Biochemist: The target is N-(5'-phosphoribosyl)anthranilate isomerase from Kickxellaceae: MPNEKQCPSVVVKTCGVQTVEAAAAATEAGADVVGVIFAPSGRVIDVARAQEIARAIRVTQKGMGSNEMVEDHASDNSSEAPMLTSDLHERISRDSTTNEYFSKCYQHIFGQTRRRPLLAGVFQNQDVEYIISVARSVPLDLVQLHGSEPLDMARNIPVPVIKVFHVDDQFSLDSNSDMFQTFYHSIILLDTKVGGTDQQGGKGVSFDWSIARQVADKGVPFMMAGGLTAENVAQAVAVGQPWGVDVSSGIETNKTKDPTKIRAFVNNAKCG

The starting nanobody, numbered sequentially, is: EVQLVESGGGLVQAGGSLRLSCVASGIIVSSSRLAWYRQPPGNERDWVATIAGRATAYADSVKGRFTVSRDNAKNTLYLQMNSLEPEDTATYYCWDRFNQIWGQGTLVTVSS

The two are predicted to dock like this:
């Protein structure tokens, strides 16, 4: 019989992290991904700060989301080098169906308990050479394309790509069929579309989570963002059936990352 | 090897009740996010209910009549179905999304 001690494998991303202290808090709480923003926003940081954050998450003991900690030997952090997009794709058959491709991406990227969260950099409609330079310099484990970037840009990015697809009440799978293209992005992220075409996510507004279930019903893994909080995330997971969740403003107090909210969010997303 | 096995289906009169079971092996139900789906004759699978941690969610057509629950000691997911209607006739499946595993299904027929 399997051991009942393990929480479900819901992936938790805490995004918009600007400080070493917030990154450490997210790591201790058990976040699987720490997100930092290089696109213009109130949460933007530069490469030097991202490098500080990258070092901080490597030396911080990661939690399990219920006050238990991942076993860690601080002197052995080098074994968690970023997975290259090319290596990921070599492990996946070109004949894979959509759900096989995305499921294998998810399994290879998130399928093992990690001693450290992955570090994702968020970009929006920026030059691909800049994105590549930042990804290598920090280094980043993941790149998130938050804007209207063409999917083939992902093929030039050396680490796996999260591609954001914006959801409003006009959303349909037919109008978003690009979401299911294989061997471009590795991770689908659904986020709230706010205030017209150029204002995207991070505004604390939720979309109808039953819309996300349309993707889930195809058997395709995805992450879900938009207006999530410690109070609503368990219901969001139950209704939308995502493989992961992404939060930014919902873990803040006075525009600052709040460790108590971070811990509550991670716990409620993973354990309920 | 991960397996999900549904049982408890059968023929029932409208207004009646059934409890479906989904016994899991190779995974821990308390640590999984499991869902019930159903496939009416000649139609596609429709979502029925999900349990994730302590949260539950239901399709509008079954709210107030169906209850999803689990028994961690038996590693089993349940669907209690009350006030059954002929439109509830379907093969019922449990599904583990993260492992991409469906059960083989259990048929429920509701006669008028």

Structural biologist: All structures and outcomes here are predictions, and real binding may differ.

Biochemist: Binder Ile28 in CDR1 touches target Glu4, and Thr50 in CDR2 touches target Ala238. How does binding shift with Ile28Gly plus Thr50Pro?

Structural biologist: Downward, in the prediction, with no reliable placement on the target. Glycine removes a side chain and proline may distort the strand, so either could be responsible.

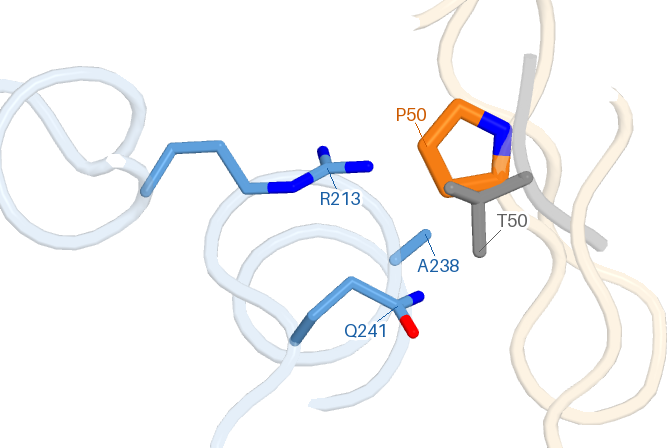
Thr50Pro near target Arg213, Ala238 and Gln241, with the old side chain gray, the new orange and the target blue. Only one of the repeated predictions is pictured each time, with dashes for its possible hydrogen bonds; the text goes by what most predictions agree on, which may be fewer bonds.

Biochemist: The backbone of CDR2's Thr56 hydrogen-bonds to target Gln235. What would you expect from Thr56Ile?

Structural biologist: Weaker binding, probably, and the docking becomes uncertain. Isoleucine could make the same backbone bond, so the contacts don't explain it.

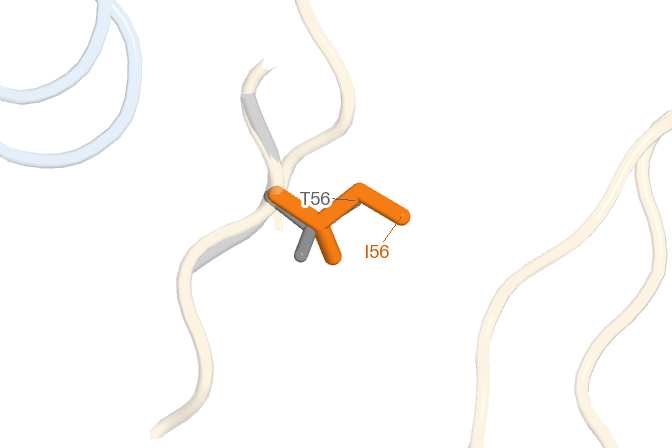
Thr56Ile, with no target residue close enough to draw.

Biochemist: Arg54 in CDR2 rests against target Gly272. Is Arg54Tyr neutral?

Structural biologist: No, it's predicted to be detrimental, leaving no dependable binding geometry. A flexible, positive side chain may suit the end of the target chain better than a ring.

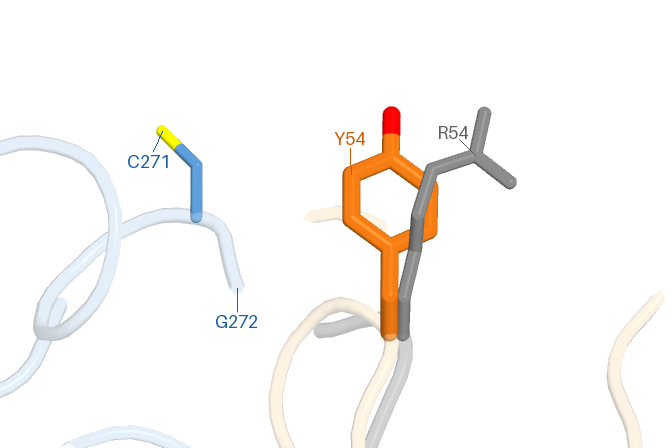
Arg54Tyr beside target Cys271 and Gly272.

Biochemist: Trp95 in CDR3 lies against target Gly219. Could Trp95Tyr cost some grip?

Structural biologist: No, the predicted grip stays about the same. Tyr95 makes no lasting contact, and binder Arg97 trades a bond to target Gln241's backbone for a salt bridge with Asp217, perhaps evening things out. The starting design remains the incumbent.

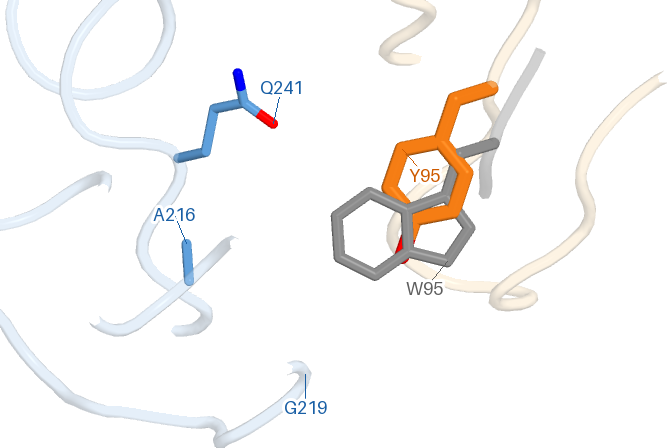
Trp95Tyr near target Ala216, Gly219 and Gln241.

Biochemist: CDR1's Ser31 grazes target Gln6 and Cys7. Which way does binding go with Ser31Ala plus Thr56Ile?

Structural biologist: Sharply downward in the model, with no trustworthy placement. Thr56Ile alone does less harm, so losing the serine hydroxyl may compound it.

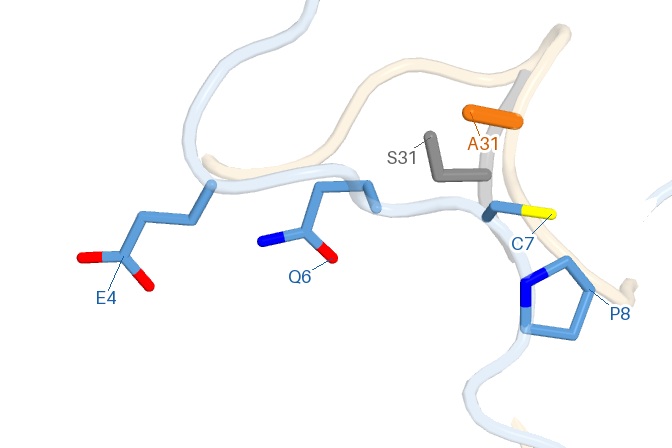
Ser31Ala near target Glu4, Gln6, Cys7 and Pro8.

Biochemist: Ala52 in CDR2 touches target Ala238. What's your verdict on Ala52Tyr?

Structural biologist: Favourable; predicted binding goes up, making this the incumbent. The tyrosine contacts target Val10, Ala234, Val237, Ala269 and Gly272, and hydrogen-bonds to the backbones of Ala269 and Lys270. It seems to fill a largely hydrophobic hollow that alanine leaves empty, although binder Trp95 loses its contact.

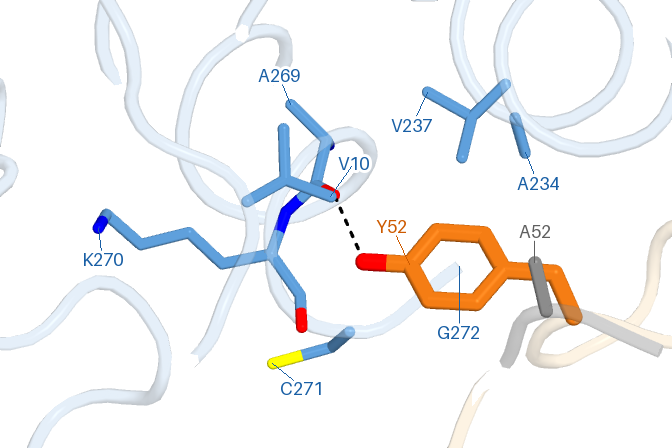
Ala52Tyr among target Val10, Ala234, Val237, Ala269 and Lys270.

Biochemist: Binder Thr50 now both touches target Ala238 and hydrogen-bonds to its backbone. How does Thr50Leu shift binding?

Structural biologist: Far downward, by prediction, and the docking is unresolved. Leucine, like the earlier proline, lacks the hydroxyl, suggesting this spot needs a small polar group.

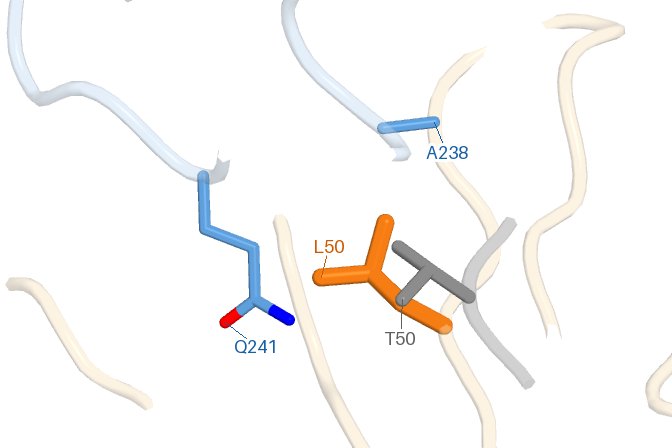
Thr50Leu beside target Ala238 and Gln241.

Biochemist: CDR1's Ile27 only brushes target Glu4 and Lys5. What would you expect from Ile27Gly?

Structural biologist: Stronger binding, probably, so it joins the incumbent. Gly27 holds no contact itself. Binder Gln100 settles against target Gly219, while Tyr52 gains Cys271 but loses some other contacts. Added loop flexibility might help, but the contacts give no clear reason.

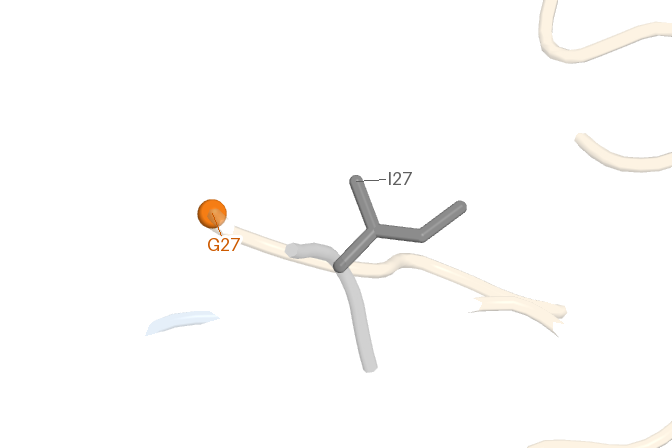
Ile27Gly, with the old binder superimposed and no target residue close enough to draw.

Biochemist: Binder Ser31 now has no stable contact, and CDR3's Phe98 sits against target Pro8 and Trp243. Is Ser31Arg plus Phe98Arg neutral?

Structural biologist: No, it's modelled as very detrimental. Arg31 skims target Cys7 and Ser9, Arg98 rests on Ser9, and framework Tyr37 loses its bond to target Asp217. Removing a ring from a hydrophobic patch is a plausible cause, though not isolated.

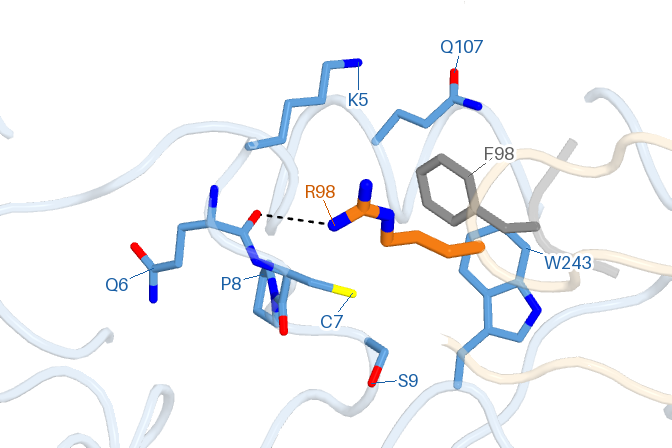
Phe98Arg near target Pro8, Ser9 and Trp243.

Biochemist: Could Tyr52Gly plus Phe98Tyr, changing the ring in the target's hollow and the ring on its Trp243, cost some grip?

Structural biologist: Yes, the predicted grip loosens greatly, and the binder shifts position. Gly52 hardly reaches target Gly272, and Tyr98 only grazes Trp243. Emptying the hollow probably hurts, but the added hydroxyl may too.

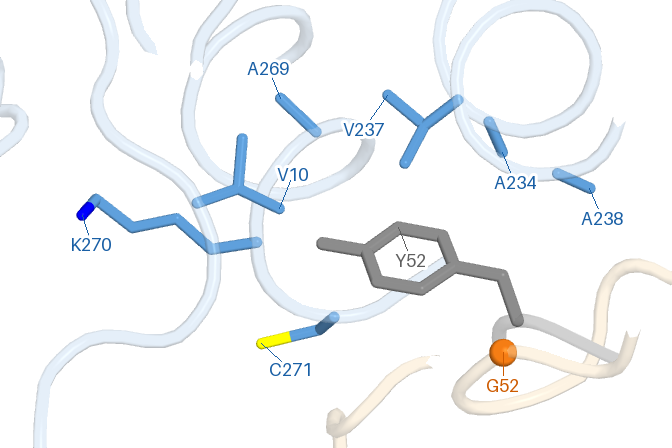
Tyr52Gly among target Val10, Ala234, Val237, Ala238 and Ala269.

Biochemist: CDR2's Ala55 touches target Ala234 and Gln235. CDR3's Arg97 lies against target Trp243 and Gln241, bonding to the latter's backbone. Which direction for Ala55Tyr plus Arg97Asn?

Structural biologist: Steeply downward, the model says. Tyr55 touches target Ala234 and Gly272, while Asn97 only brushes Gln241, Pro242 and Trp243. Asparagine looks too short to replace arginine, though either mutation could contribute.

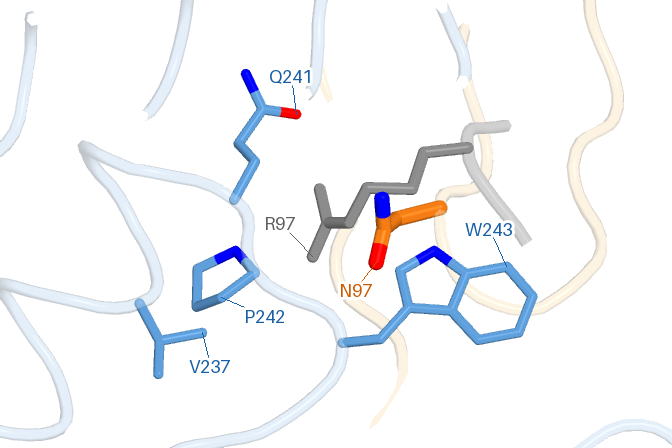
Arg97Asn near target Val237, Gln241, Pro242 and Trp243.

Biochemist: In CDR2, Gly53 skims target Cys271, and Ala57 sits against target Ala238 and Val239. Your verdict on Gly53Asp plus Ala57Ile?

Structural biologist: Very unfavourable; predicted binding drops and no convincing complex emerges. Aspartate may strain the turn, or isoleucine may crowd the target helix.

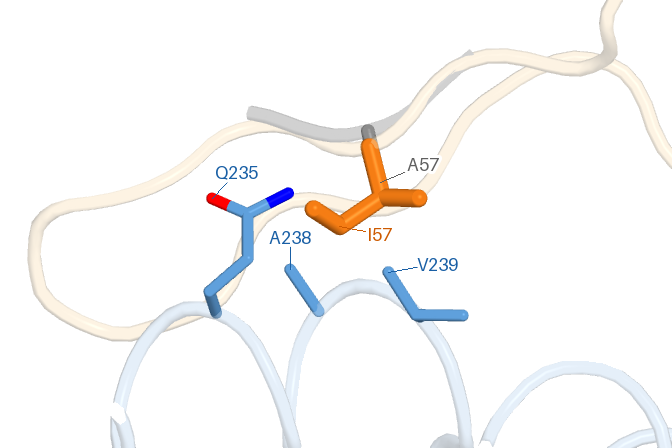
Ala57Ile on the earlier design's pose, near target Gln235, Ala238 and Val239.

Biochemist: How does binding shift with Ser31Arg alone, replacing that unengaged binder serine?

Structural biologist: The prediction shifts downward. Arg31 merely grazes target Pro8, and binder Gln100 loses its packing against target Gly219. In this setting the long side chain apparently finds no useful partner.

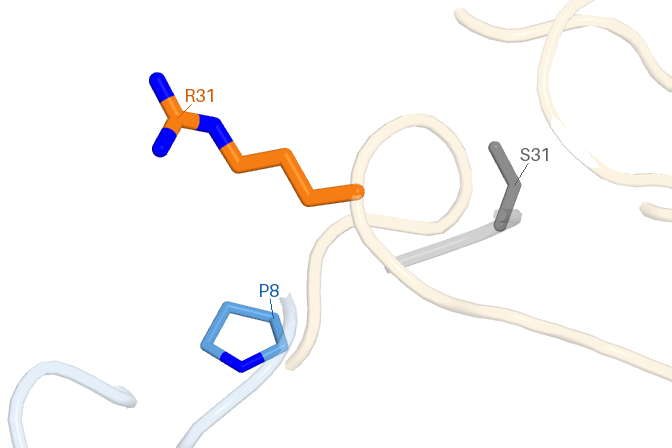
Ser31Arg near target Pro8, with the old binder superimposed.

Biochemist: Binder Ala55 and Thr56 both meet target Gln235, the latter through its backbone bond. What would you expect from Ala55Glu plus Thr56Gln?

Structural biologist: Much weaker binding, likely. Glu55 keeps the contacts with target Ala234 and Gln235, but Gln56 loses the bond. Longer side chains may fit poorly against this helix, though their effects can't be separated.

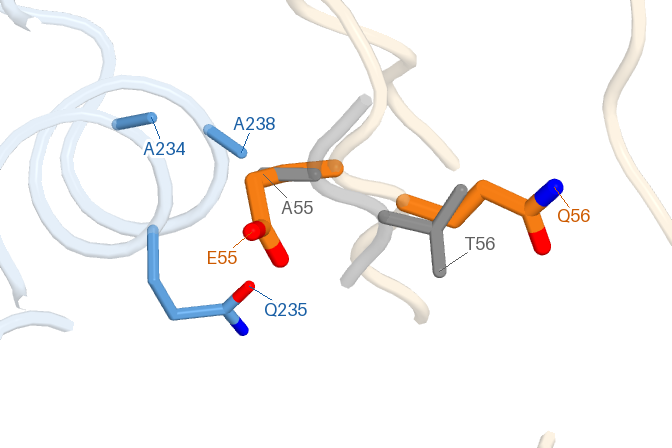
Ala55Glu and Thr56Gln beside target Ala234, Gln235 and Ala238.

Biochemist: CDR1's Arg33 lightly touches target Val10, Pro242 and Trp243, and Ser31 remains unengaged. Is Ser31Arg plus Arg33Ile neutral?

Structural biologist: No, it's predicted to be highly beneficial, and becomes the incumbent. Ile33 nestles against target Val237 and Gln241, while Arg31 reaches Cys7 and hydrogen-bonds to Lys270's backbone. Binder Thr50 also gains a bond to target Gln241. Since Ser31Arg alone fares worse, Arg33Ile makes the difference, by itself or in partnership. A compact hydrophobic side chain probably suits this surface and may let Arg31 settle.

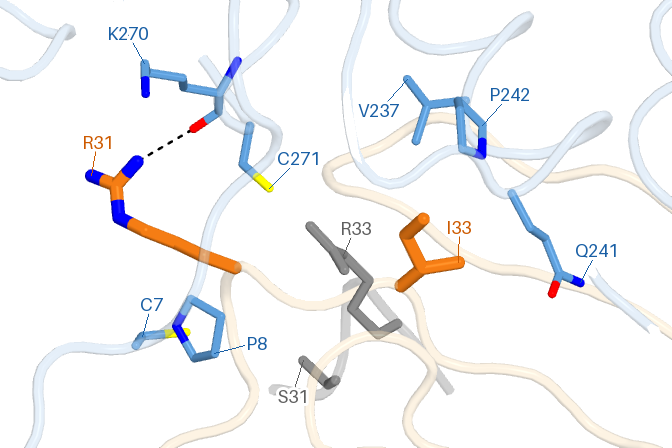
Arg33Ile and Ser31Arg near target Cys7, Val237, Gln241 and Lys270.

Biochemist: Binder Arg97 now lies against target Ala216 and Trp243, bonding to Trp243 and the backbones of Val220 and Gln241. Could Arg97Glu cost some grip?

Structural biologist: Yes, the modelled grip loosens drastically, with no credible placement. Backbone carbonyls need hydrogen-bond donors, which glutamate's side chain lacks. Together with the asparagine mutant, this suggests both reach and donors matter.

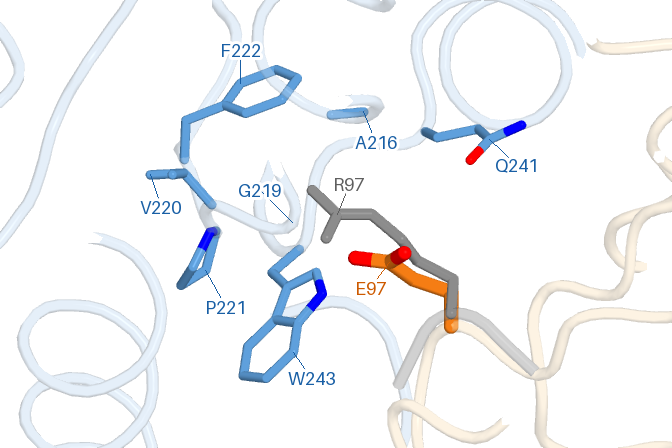
Arg97Glu on the earlier design's pose, near target Ala216, Val220, Gln241 and Trp243.

Biochemist: CDR1's Ser32 has no persistent target contact. Which direction for Ser32Arg?

Structural biologist: Essentially no predicted change, so the incumbent stays. Arg32 finds no steady partner either, which probably explains it, although binder Arg31 slips off target Cys7.

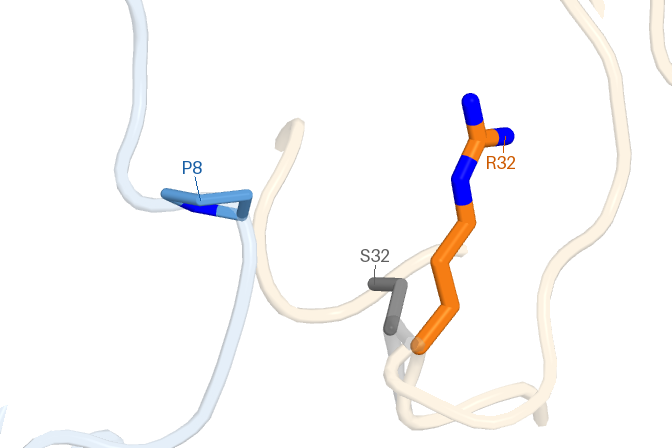
Ser32Arg near target Pro8.

Biochemist: Which design is best overall?

Structural biologist: The one carrying Ile27Gly, Ser31Arg, Arg33Ile and Ala52Tyr, with a confidently modelled interface and far better predicted binding than the start: EVQLVESGGGLVQAGGSLRLSCVASGGIVSRSILAWYRQPPGNERDWVATIYGRATAYADSVKGRFTVSRDNAKNTLYLQMNSLEPEDTATYYCWDRFNQIWGQGTLVTVSS

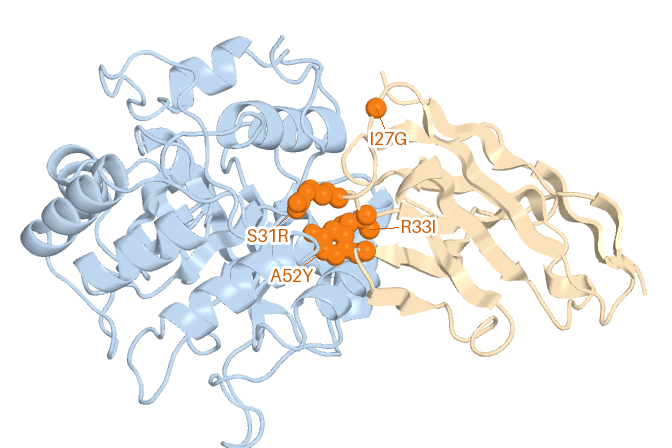
The final complex, with the target pale blue, the binder pale orange and the changed side chains as orange spheres.

Biochemist: So what does this target want from a binder?

Structural biologist: The predictions favour Tyr52 filling the hollow by target Val10, Val237 and Ala269, and compact, hydrophobic Ile33 against target Val237, paired with Arg31 reaching Lys270's backbone. They favour Arg97 donating hydrogen bonds to the target backbone around Val220 and Gln241, Thr50's hydroxyl beside target Ala238, and Phe98 on target Pro8 and Trp243. Framework Tyr37 and Trp47, never varied, add contacts with target Asp217, Gln241 and Arg213.

Glycine is preferred at binder position 27, while 32 and 95 tolerate the substitutions tried. The predictions argue against leucine at 50, tyrosine at 54, isoleucine at 56, a short or acidic residue at 97, and Arg31 without Ile33. They also discourage extra bulk at 53, 55 and 57 and replacing Phe98, though that evidence comes only from paired mutations.